# Mutating a nanobody against a DUF3888 protein

Target, a DUF3888 domain-containing protein from Thermoactinomycetaceae: MKHKFILYILCCLMLFTTTGFSHPSQIPNQEYLHERALIGTLSPSIYNAIAGYYGSTKLFDSEKMISVEQSPAGSNIYIVKVQVTTFEGPQNPPYGIETVTLRVGFQGITVINFQHRDKA

Starting nanobody: QLQLVESGGGLVQPGGSLRLSCEASGFIFIDSGFGWYRQAPGKQRELVAYILSFGQTWYADSVKGRFTISRDNAKNTVYLQMNSLRPEDTAIYYCAKVPDVDDDDKKNYWGKGTPVTVSS

Predicted starting complex, target first:
Amino acid sequence: MKHKFILYILCCLMLFTTTGFSHPSQIPNQEYLHERALIGTLSPSIYNAIAGYYGSTKLFDSEKMISVEQSPAGSNIYIVKVQVTTFEGPQNPPYGIETVTLRVGFQGITVINFQHRDKA
Amino acid sequence: QLQLVESGGGLVQPGGSLRLSCEASGFIFIDSGFGWYRQAPGKQRELVAYILSFGQTWYADSVKGRFTISRDNAKNTVYLQMNSLRPEDTAIYYCAKVPDVDDDDKKNYWGKGTPVTVSS
């Protein structure tokens, strides 16, 4: 009887803590914000690269930073890879996985490679 | 707790305008996509406008040129500006948080809706 009562209390405490989840939106960490800001800055170049591949503008989401590397090493020229998932209409198939490689430096942003694969 | 609260619906004459608002809380607003859906009595719920986290938009053909979706990330709010309203726009309008294509959770999260009646 006492062990069942203790277990019930622990279960209620877990439910109580979940119902006390904070409001409003959570503040993301700085690393995440920096990544999102970089992707946002690159978005016009990403849109143009996708439009160039398909011959028309496509919607996309699921933006992922794949890599950021210096090239050459020790320079202020960065090679950035971003992957997105393209779709028809609002999230309708067919889906595409698009990997856009951009050179970022003092001269600006240039798309230097584009790779497409079909998403199953 | 994730919440979406619509407002701004009402009765309006044909040719009139309304602005719907959707205030969001309980999740990271800036990395979410949102849709405005509508459902008239006896009809299926349909997407009329969609906005992605970086601001790309989509509109159903029936509302293109008349409706504008926008977002204010500082206010955690999504808007639908409806101009040149017609009787066939009469419906309950729902705000939805729409997951990215590659998110593990595929479920839309819905507001309770705001009614719009376009009638003389």
């Amino acid at each position: 009887m006492k062990h069942k009562f203790i277990l019930y209390i622990l279960c209620c405490l877990m439910l109580f803590t979940t119902t006390g989840f904070s409001h409003p939106s959570q503040i993301p960490n700085q690393e995440y914000l920096h990544e999102r800001a970089l992707i946002g800055t690159l978005s016009p170049s990403i849109y143009n690269a996708i439009a160039g591949y398909y011959g028309s503008t496509k919607l996309f989401d699921s933006e992922k930073m794949i890599s950021v590397e210096q090239s050459p090493a020790g320079s202020n020229i960065y090679i950035v890879k971003v992957q997105v998932t393209t779709f028809e209409g609002p999230q309708n198939p067919p889906y595409g996985i698009e990997t856009v490689t951009l050179r970022v430096g003092f001269q600006g942003i240039t798309v230097i490679n584009f790779q497409h694969r079909d998403k199953a | 707790q994730l919440q979406l609260v619509e407002s701004g619906g009402g009765l309006v004459q044909p040719g009139g305008s309304l602005r719907l608002s959707c205030e969001a809380s309980g999740f990271i607003f800036i990395d979410s996509g949102f849709g405005w859906y509508r459902q008239a009595p006896g009809k299926q719920r349909e997407l009329v406008a969609y906005i992605l986290s970086f601001g790309q938009t989509w509109y159903a053909d029936s509302v293109k040129g008349r409706f504008t979706i926008s977002r204010d990330n500082a206010k955690n709010t999504v808007y639908l500006q409806m101009n040149s309203l017609r009787p066939e726009d009469t419906a309950i309008y729902y705000c939805a948080k729409v997951p990215d294509v590659d998110d593990d959770d595929k479920k839309n999260y819905w507001g309770k809706g705001t009614p719009v009646t376009v009638s003389s």

The site on the target combines a helical surface (Tyr32, Arg36, Ile39, Gly40, Tyr47), an acidic loop from Leu59 to Glu63, and a patch formed by Thr85, Phe87, Gly89, Pro90, Gln91 and Tyr95. The nanobody meets it mainly through CDR2 and CDR3. Numbering is sequential along each chain and follows no antibody scheme. Below, residues belong to the binder unless marked as the target's.

All structures and outcomes here come from a structural model and remain plausible but untested predictions. Each candidate is made from and compared with the current lead, initially the starting nanobody.

## Candidate 1: phenylalanine 29 to tyrosine, aspartate 100 to glutamine

Phe29 in CDR1 has no lasting contact. Asp100 in CDR3 hydrogen-bonds to the backbone of target Ser62, close to the like charges of target Asp61 and Glu63. The pair is predicted to be neutral. Tyr29 stays free, and Gln100 rests against target Asp61 and Ser62 without the bond, a loss that may cancel the relief from repulsion.

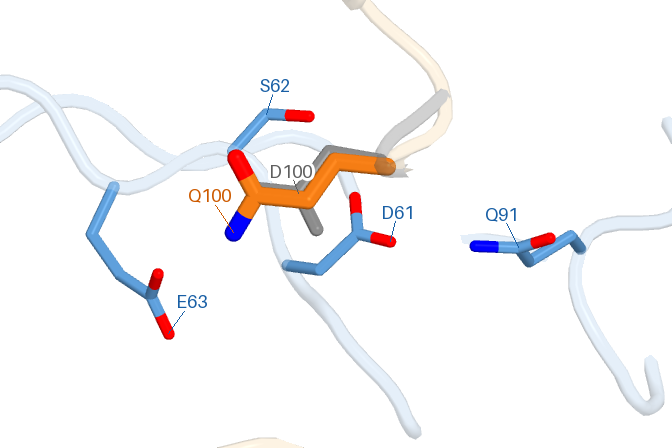
Aspartate 100 (gray) to glutamine (orange), with target Asp61, Ser62, Glu63 and Gln91 in blue. These views use one predicted model apiece and draw its polar contacts as dashes; the description keeps to bonds found in a majority of the models.

## Candidate 2: phenylalanine 54 to tyrosine, aspartate 100 to proline

Phe54 in CDR2 lies against target Arg36, Ile39, Gly40 and Glu63, while Asp100 faces the acidic loop. The candidate ranks level with the lead. Tyr54 keeps that packing and hydrogen-bonds to target Arg36. Losses may offset this: Pro100 touches only target Ser62, and Gln56 releases the backbone of target Lys58.

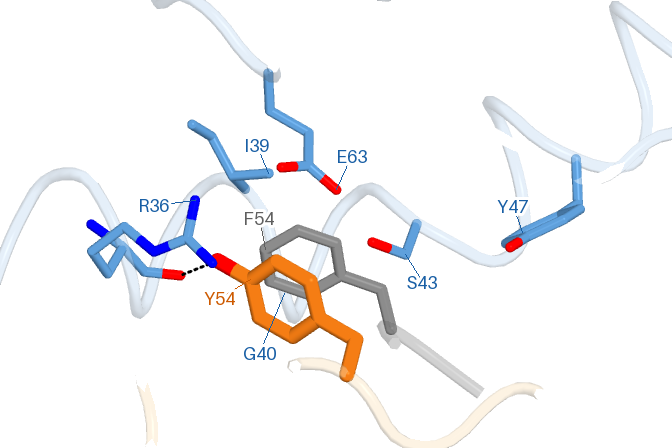
Phenylalanine 54 to tyrosine beside target Arg36, Ile39, Gly40 and Glu63.

## Candidate 3: phenylalanine 54 to tyrosine, lysine 107 to arginine

Phe54 covers the helical surface, and Lys107 in CDR3 has no steady partner. Predicted binding is about unchanged. Arg107 also stays free and Tyr54 again bonds to target Arg36, suggesting that the hydroxyl adds little to the ring's packing.

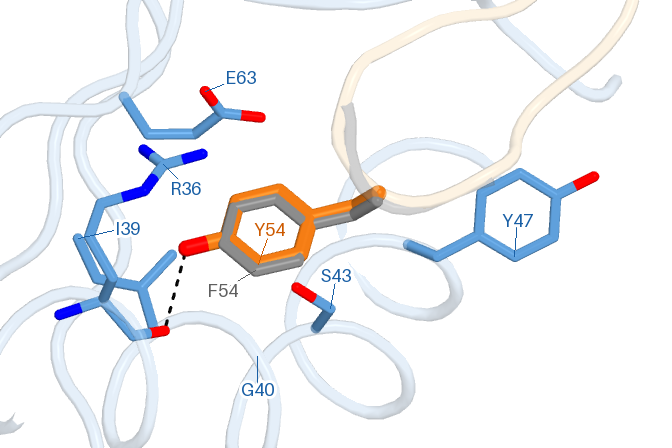
Phenylalanine 54 to tyrosine near target Arg36, Ser43 and Tyr47.

## Candidate 4: aspartate 31 to glutamate, aspartate 100 to leucine

Asp31 in CDR1 touches and hydrogen-bonds to target Tyr32, and Asp100 bonds to target Ser62. The result is a predicted loss. Glu31 preserves its contacts, but Leu100 meets only target Asp61, and Val101 loses contact with target Ser62 and Gln91. A less well seated CDR3 may be responsible.

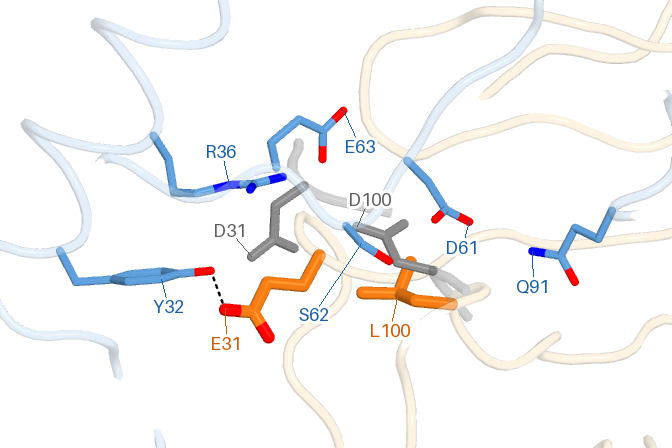
Aspartate 31 to glutamate and aspartate 100 to leucine, with target Tyr32, Asp61 and Ser62.

## Candidate 5: aspartate 100 to leucine, aspartate 102 to proline

Both aspartates bond to target Ser62. Asp102 also bonds to target Thr85 and forms a salt bridge with target Lys119. This candidate ranks lower. Leu100 reaches target Phe87, Pro90 and Gln91, while Pro102 touches only target Tyr95. Proline cannot donate a backbone hydrogen bond, which may help explain the rearrangement.

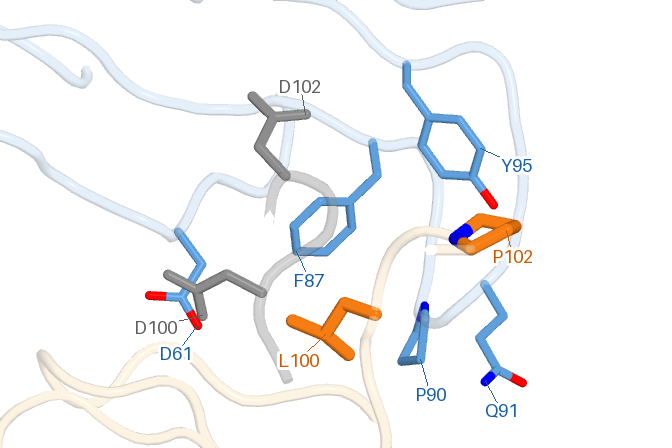
Aspartate 100 to leucine and aspartate 102 to proline near target Phe87, Pro90 and Tyr95, with the old binder overlaid on the new pose.

## Candidate 6: phenylalanine 54 to histidine, glutamine 56 to isoleucine

Phe54 sits on the helical surface. Gln56 touches target Tyr47 and Leu59 and bonds to the backbone of target Lys58. A weaker binder is expected. His54 leaves the helix for the backbone of target Phe60, and Ile56 contacts target Tyr47 and Phe60. The lost ring packing, the lost glutamine bond or both could account for this.

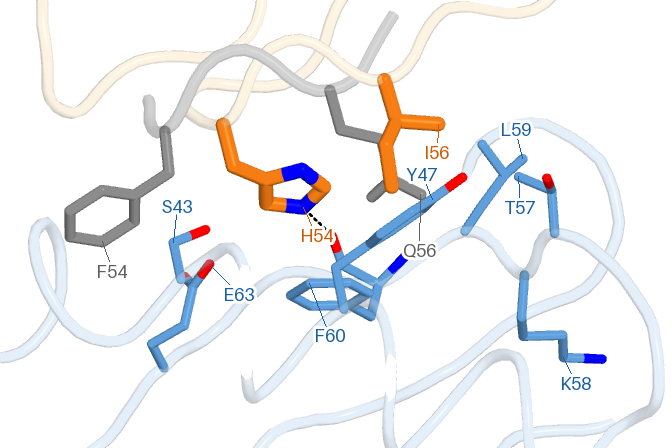
Phenylalanine 54 to histidine and glutamine 56 to isoleucine, with target Tyr47, Lys58, Leu59 and Phe60.

## Candidate 7: leucine 52 to tyrosine, aspartate 100 to threonine

Leu52 in CDR2 nestles against target Leu59 and Phe87, and Asp100 borders the acidic loop. The predicted loss is large. Tyr52 lies along target Phe60, Asp61 and Glu63, bonding to the last, while Thr100 touches only target Asp61. Giving up leucine's hydrophobic contacts probably hurts, as may the hydrogen bonds lost by Val101 and Asp102.

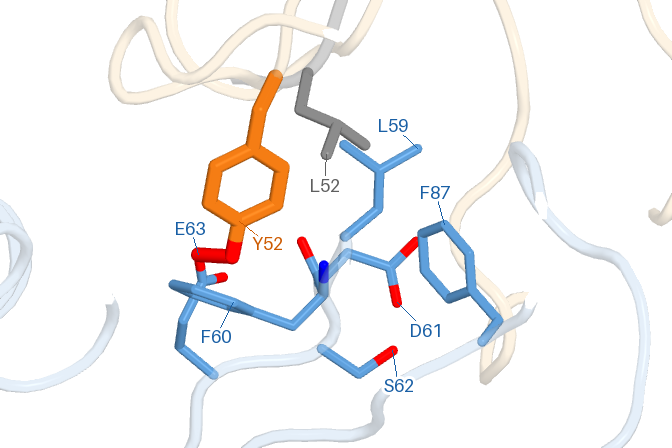
Leucine 52 to tyrosine among target Leu59, Phe60, Asp61, Glu63 and Phe87.

## Candidate 8: aspartate 31 to glutamate, aspartate 100 to serine

Asp31 bonds to target Tyr32, and Asp100 to target Ser62. The combination is predicted to be deleterious. Glu31 holds its contacts, Ser100 only grazes the target, and Val101 loses the same contacts as in candidate 4, though its backbone gains a bond to target Gln91. Glu31 is common to both candidates, but its own contacts reveal no fault.

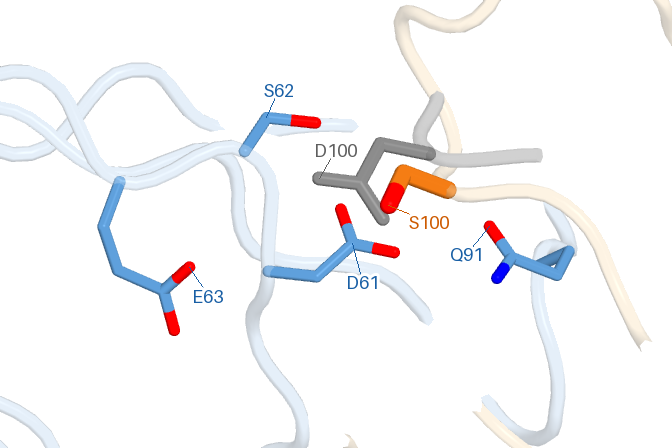
Aspartate 100 to serine beside target Asp61, Ser62, Glu63 and Gln91.

## Candidate 9: leucine 52 to glycine, valine 101 to alanine

Leu52 touches target Leu59 and Phe87, and Val101 fits among target Asp61, Thr85, Phe87, Gln91 and Tyr95. The candidate is predicted to bind far worse. Gly52 makes no lasting contact, Ala101 retains only part of the valine's packing, and the nanobody shifts. Shrinking both side chains probably removes hydrophobic support around target Phe87.

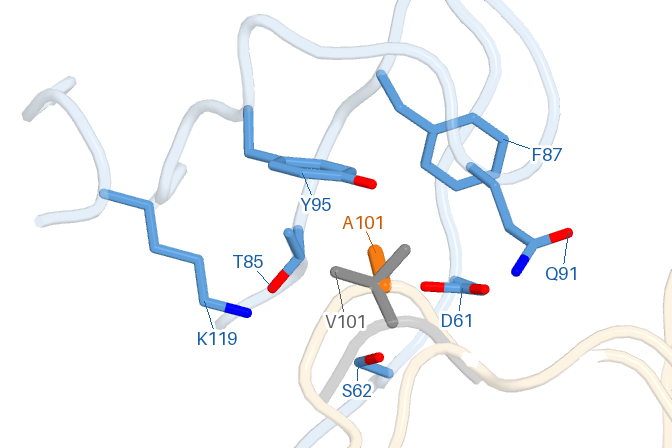
Valine 101 to alanine among target Asp61, Thr85, Phe87 and Tyr95.

## Candidate 10: leucine 52 to proline, aspartate 100 to proline

Leu52 meets target Leu59 and Phe87, while Asp100 meets target Asp61 and Ser62. This pair ranks far lower. Pro52 disengages, Pro100 hardly reaches the target, and the pose moves. Since Pro100 is tolerated in candidate 2, position 52 is the likelier cause.

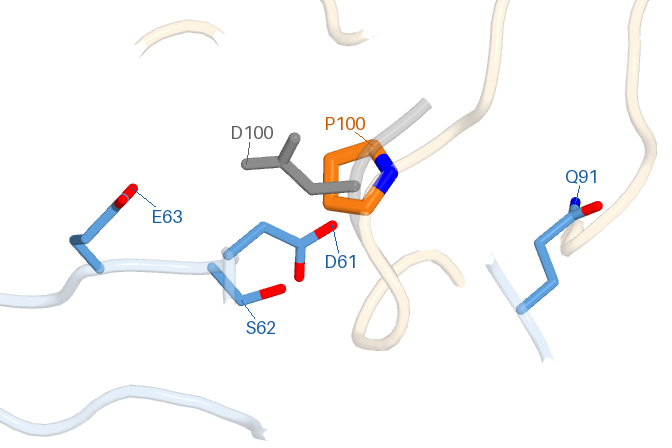
Aspartate 100 to proline beside target Asp61, Ser62 and Glu63.

## Candidate 11: leucine 52 to tyrosine, serine 53 to histidine

Leu52 contacts target Leu59 and Phe87, and Ser53 bonds to target Arg36. Binding is predicted to worsen. His53 keeps that bond, and both new residues bond to target Glu63, but Tyr52 again abandons leucine's partners. The added polar contacts apparently cannot replace the hydrophobic fit.

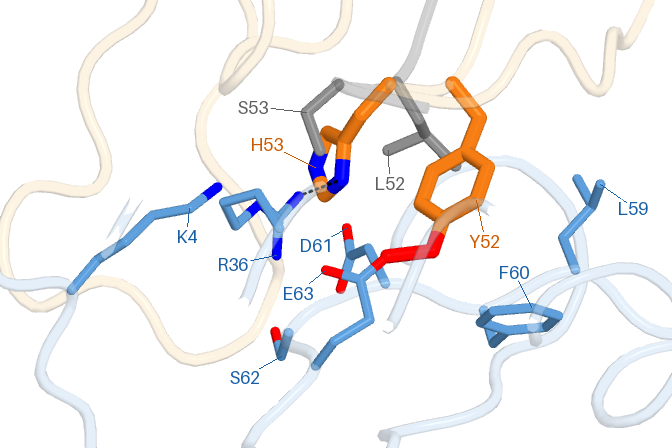
Leucine 52 to tyrosine and serine 53 to histidine, with target Arg36, Leu59 and Glu63.

## Candidate 12: glycine 33 to isoleucine, aspartate 100 to serine

Gly33 in CDR1 has no steady contact, and Asp100 sits near the charges of target Asp61 and Glu63. The pair is predicted to be beneficial and becomes the current lead. Ile33 and Ser100 both touch target Asp61, and Ser100 bonds to target Ser62. Tyr50 switches its hydrogen bond from target Gln91 to the backbone of target Gly89. Added packing and reduced repulsion may both help, although candidate 8 shows that Ser100 does not guarantee a gain.

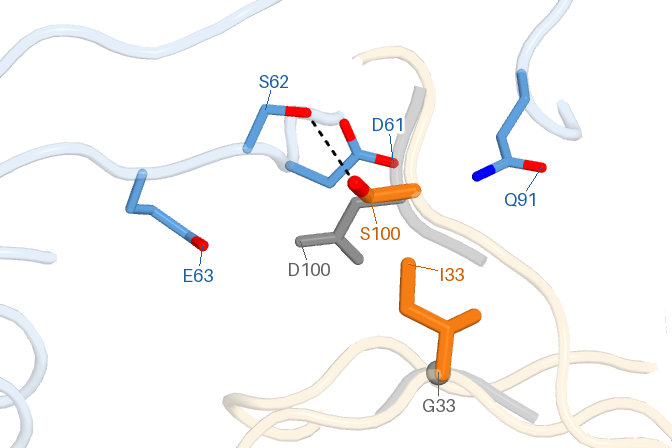
Glycine 33 to isoleucine and aspartate 100 to serine, with target Asp61, Ser62 and Glu63.

## Candidate 13: tyrosine 50 to methionine, aspartate 102 to serine

Tyr50 in CDR2 bonds to target Gly89 and leans on target Pro90 and Gln91. Asp102 engages target Ser62, Thr85 and Lys119. This candidate is expected to be a stronger binder, so both mutations join the current lead. Met50 keeps the packing without the bond, and Ser102 bonds to target Ser62 through backbone and side chain. With the salt bridge gone, the contacts do not readily explain the gain, though flexible methionine may fit more easily.

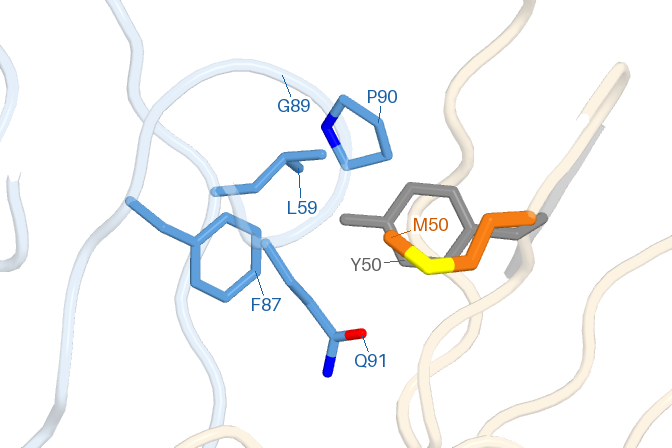
Tyrosine 50 to methionine beside target Gly89, Pro90 and Gln91.

## Candidate 14: methionine 50 to tyrosine, serine 100 to aspartate

Met50 rests on target Pro90 and Gln91, and Ser100 bonds to target Ser62. Restoring the starting residues brings a predicted loss. Tyr50 regains its bond to target Gly89, but Asp100 puts negative charge beside target Asp61, and Leu52 parts from target Phe87. Either of the latter changes could contribute.

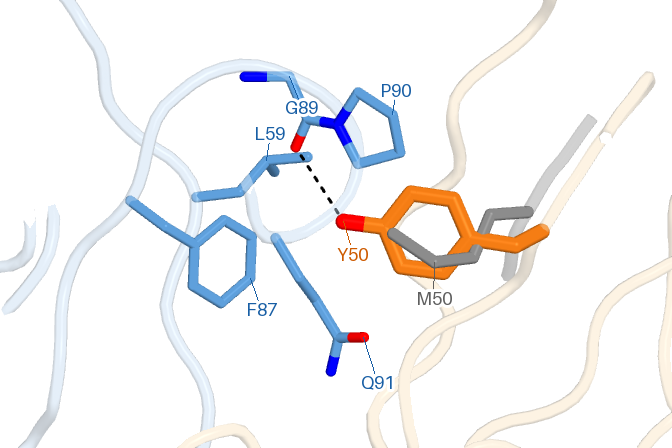
Methionine 50 to tyrosine near target Phe87, Gly89 and Pro90.

## Candidate 15: methionine 50 to tyrosine, leucine 52 to proline

Met50 contacts target Pro90 and Gln91, and Leu52 contacts target Leu59 and Phe87. The mutations are predicted to be strongly deleterious. Tyr50 maintains the packing, but Pro52 merely brushes target Phe60, and Ser53 lets go of target Arg36. As in candidate 10, replacing the leucine is the probable main cost.

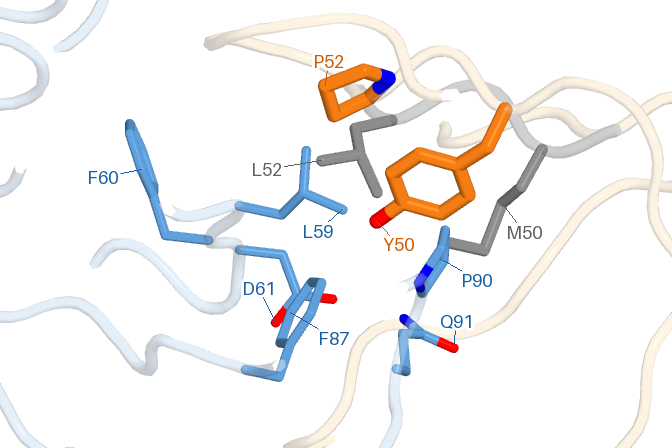
Methionine 50 to tyrosine and leucine 52 to proline, with target Leu59, Phe60, Phe87 and Pro90.

## Candidate 16: phenylalanine 54 to tryptophan, serine 100 to isoleucine

Phe54 covers target Arg36, Ile39, Gly40 and Glu63, while Ser100 bonds to target Ser62. The candidate ranks lower. Trp54 bonds to target Glu63 but loses target Ile39, and Ser53 loses target Arg36. The larger ring may fit poorly, and Ile100, though touching the acidic loop, has no hydroxyl to offer it.

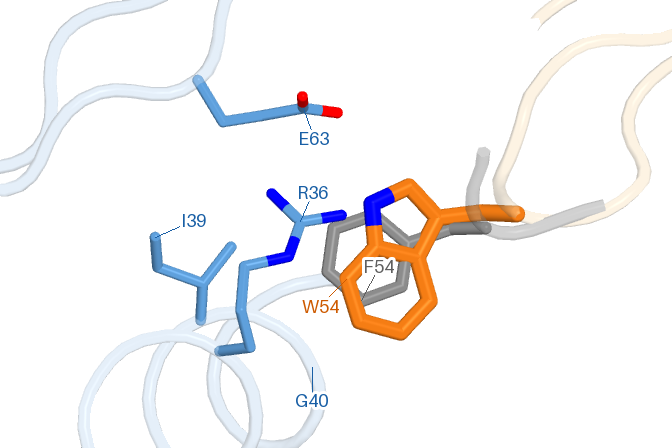
Phenylalanine 54 to tryptophan beside target Arg36, Ile39, Gly40 and Glu63.

## Candidate 17: tryptophan 58 to tyrosine, valine 98 to leucine

Trp58 in CDR2 lies over target Gly89 and Pro90, and Val98 in CDR3 skims target Gln91. The predicted effect is neutral, so the lead stands. Both replacements keep those contacts, suggesting that a smaller aromatic ring suffices at position 58.

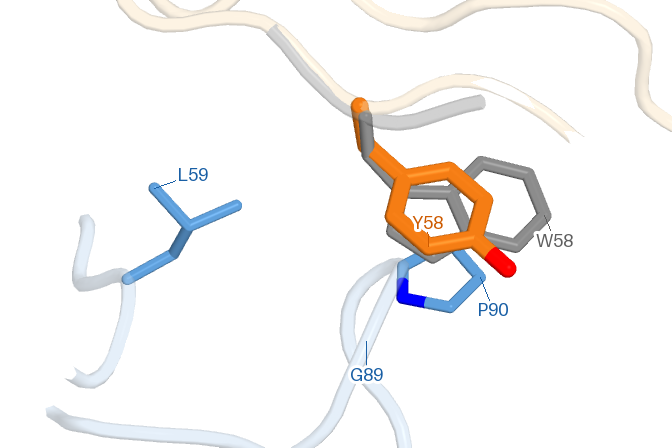
Tryptophan 58 to tyrosine near target Leu59, Gly89 and Pro90.

## The final design

Candidate 13 is the best overall and is predicted to bind better than the start, with a confidently modelled interface. It carries glycine 33 to isoleucine, tyrosine 50 to methionine, and aspartates 100 and 102 to serine.

Final sequence: QLQLVESGGGLVQPGGSLRLSCEASGFIFIDSIFGWYRQAPGKQRELVAMILSFGQTWYADSVKGRFTISRDNAKNTVYLQMNSLRPEDTAIYYCAKVPSVSDDDKKNYWGKGTPVTVSS

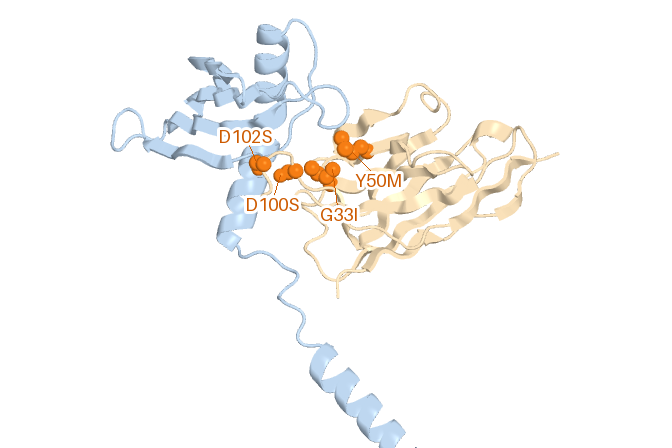
The final complex, with the target pale blue, the binder pale orange and the mutated side chains as orange spheres.

## What this target wants from a binder

The predictions favor a hydrophobic center, with Leu52 against target Leu59 and Phe87, and Val101 among target Thr85, Phe87 and Tyr95. Around it, they favor phenylalanine or tyrosine at 54 on the helical surface, and tryptophan or tyrosine at 58 over target Pro90.

Along the acidic loop, the preferred side chains are uncharged: isoleucine at 33 for packing, and small, hydrogen-bonding serines at 100 and 102. Methionine at 50 covers target Pro90 and Gln91. These gains come in pairs, Ile33 with Ser100 and Met50 with Ser102, so no single mutation earns the credit.

The clearest thing to avoid is replacing Leu52, since every candidate with glycine, proline or tyrosine there ranks lower. Histidine or tryptophan at 54, glutamate at 31, leucine or isoleucine at 100, alanine at 101 and proline at 102 also appear only in predicted losses, though always alongside another mutation. Overall, the predictions favor preserving the hydrophobic fit over adding hydrogen bonds at its expense.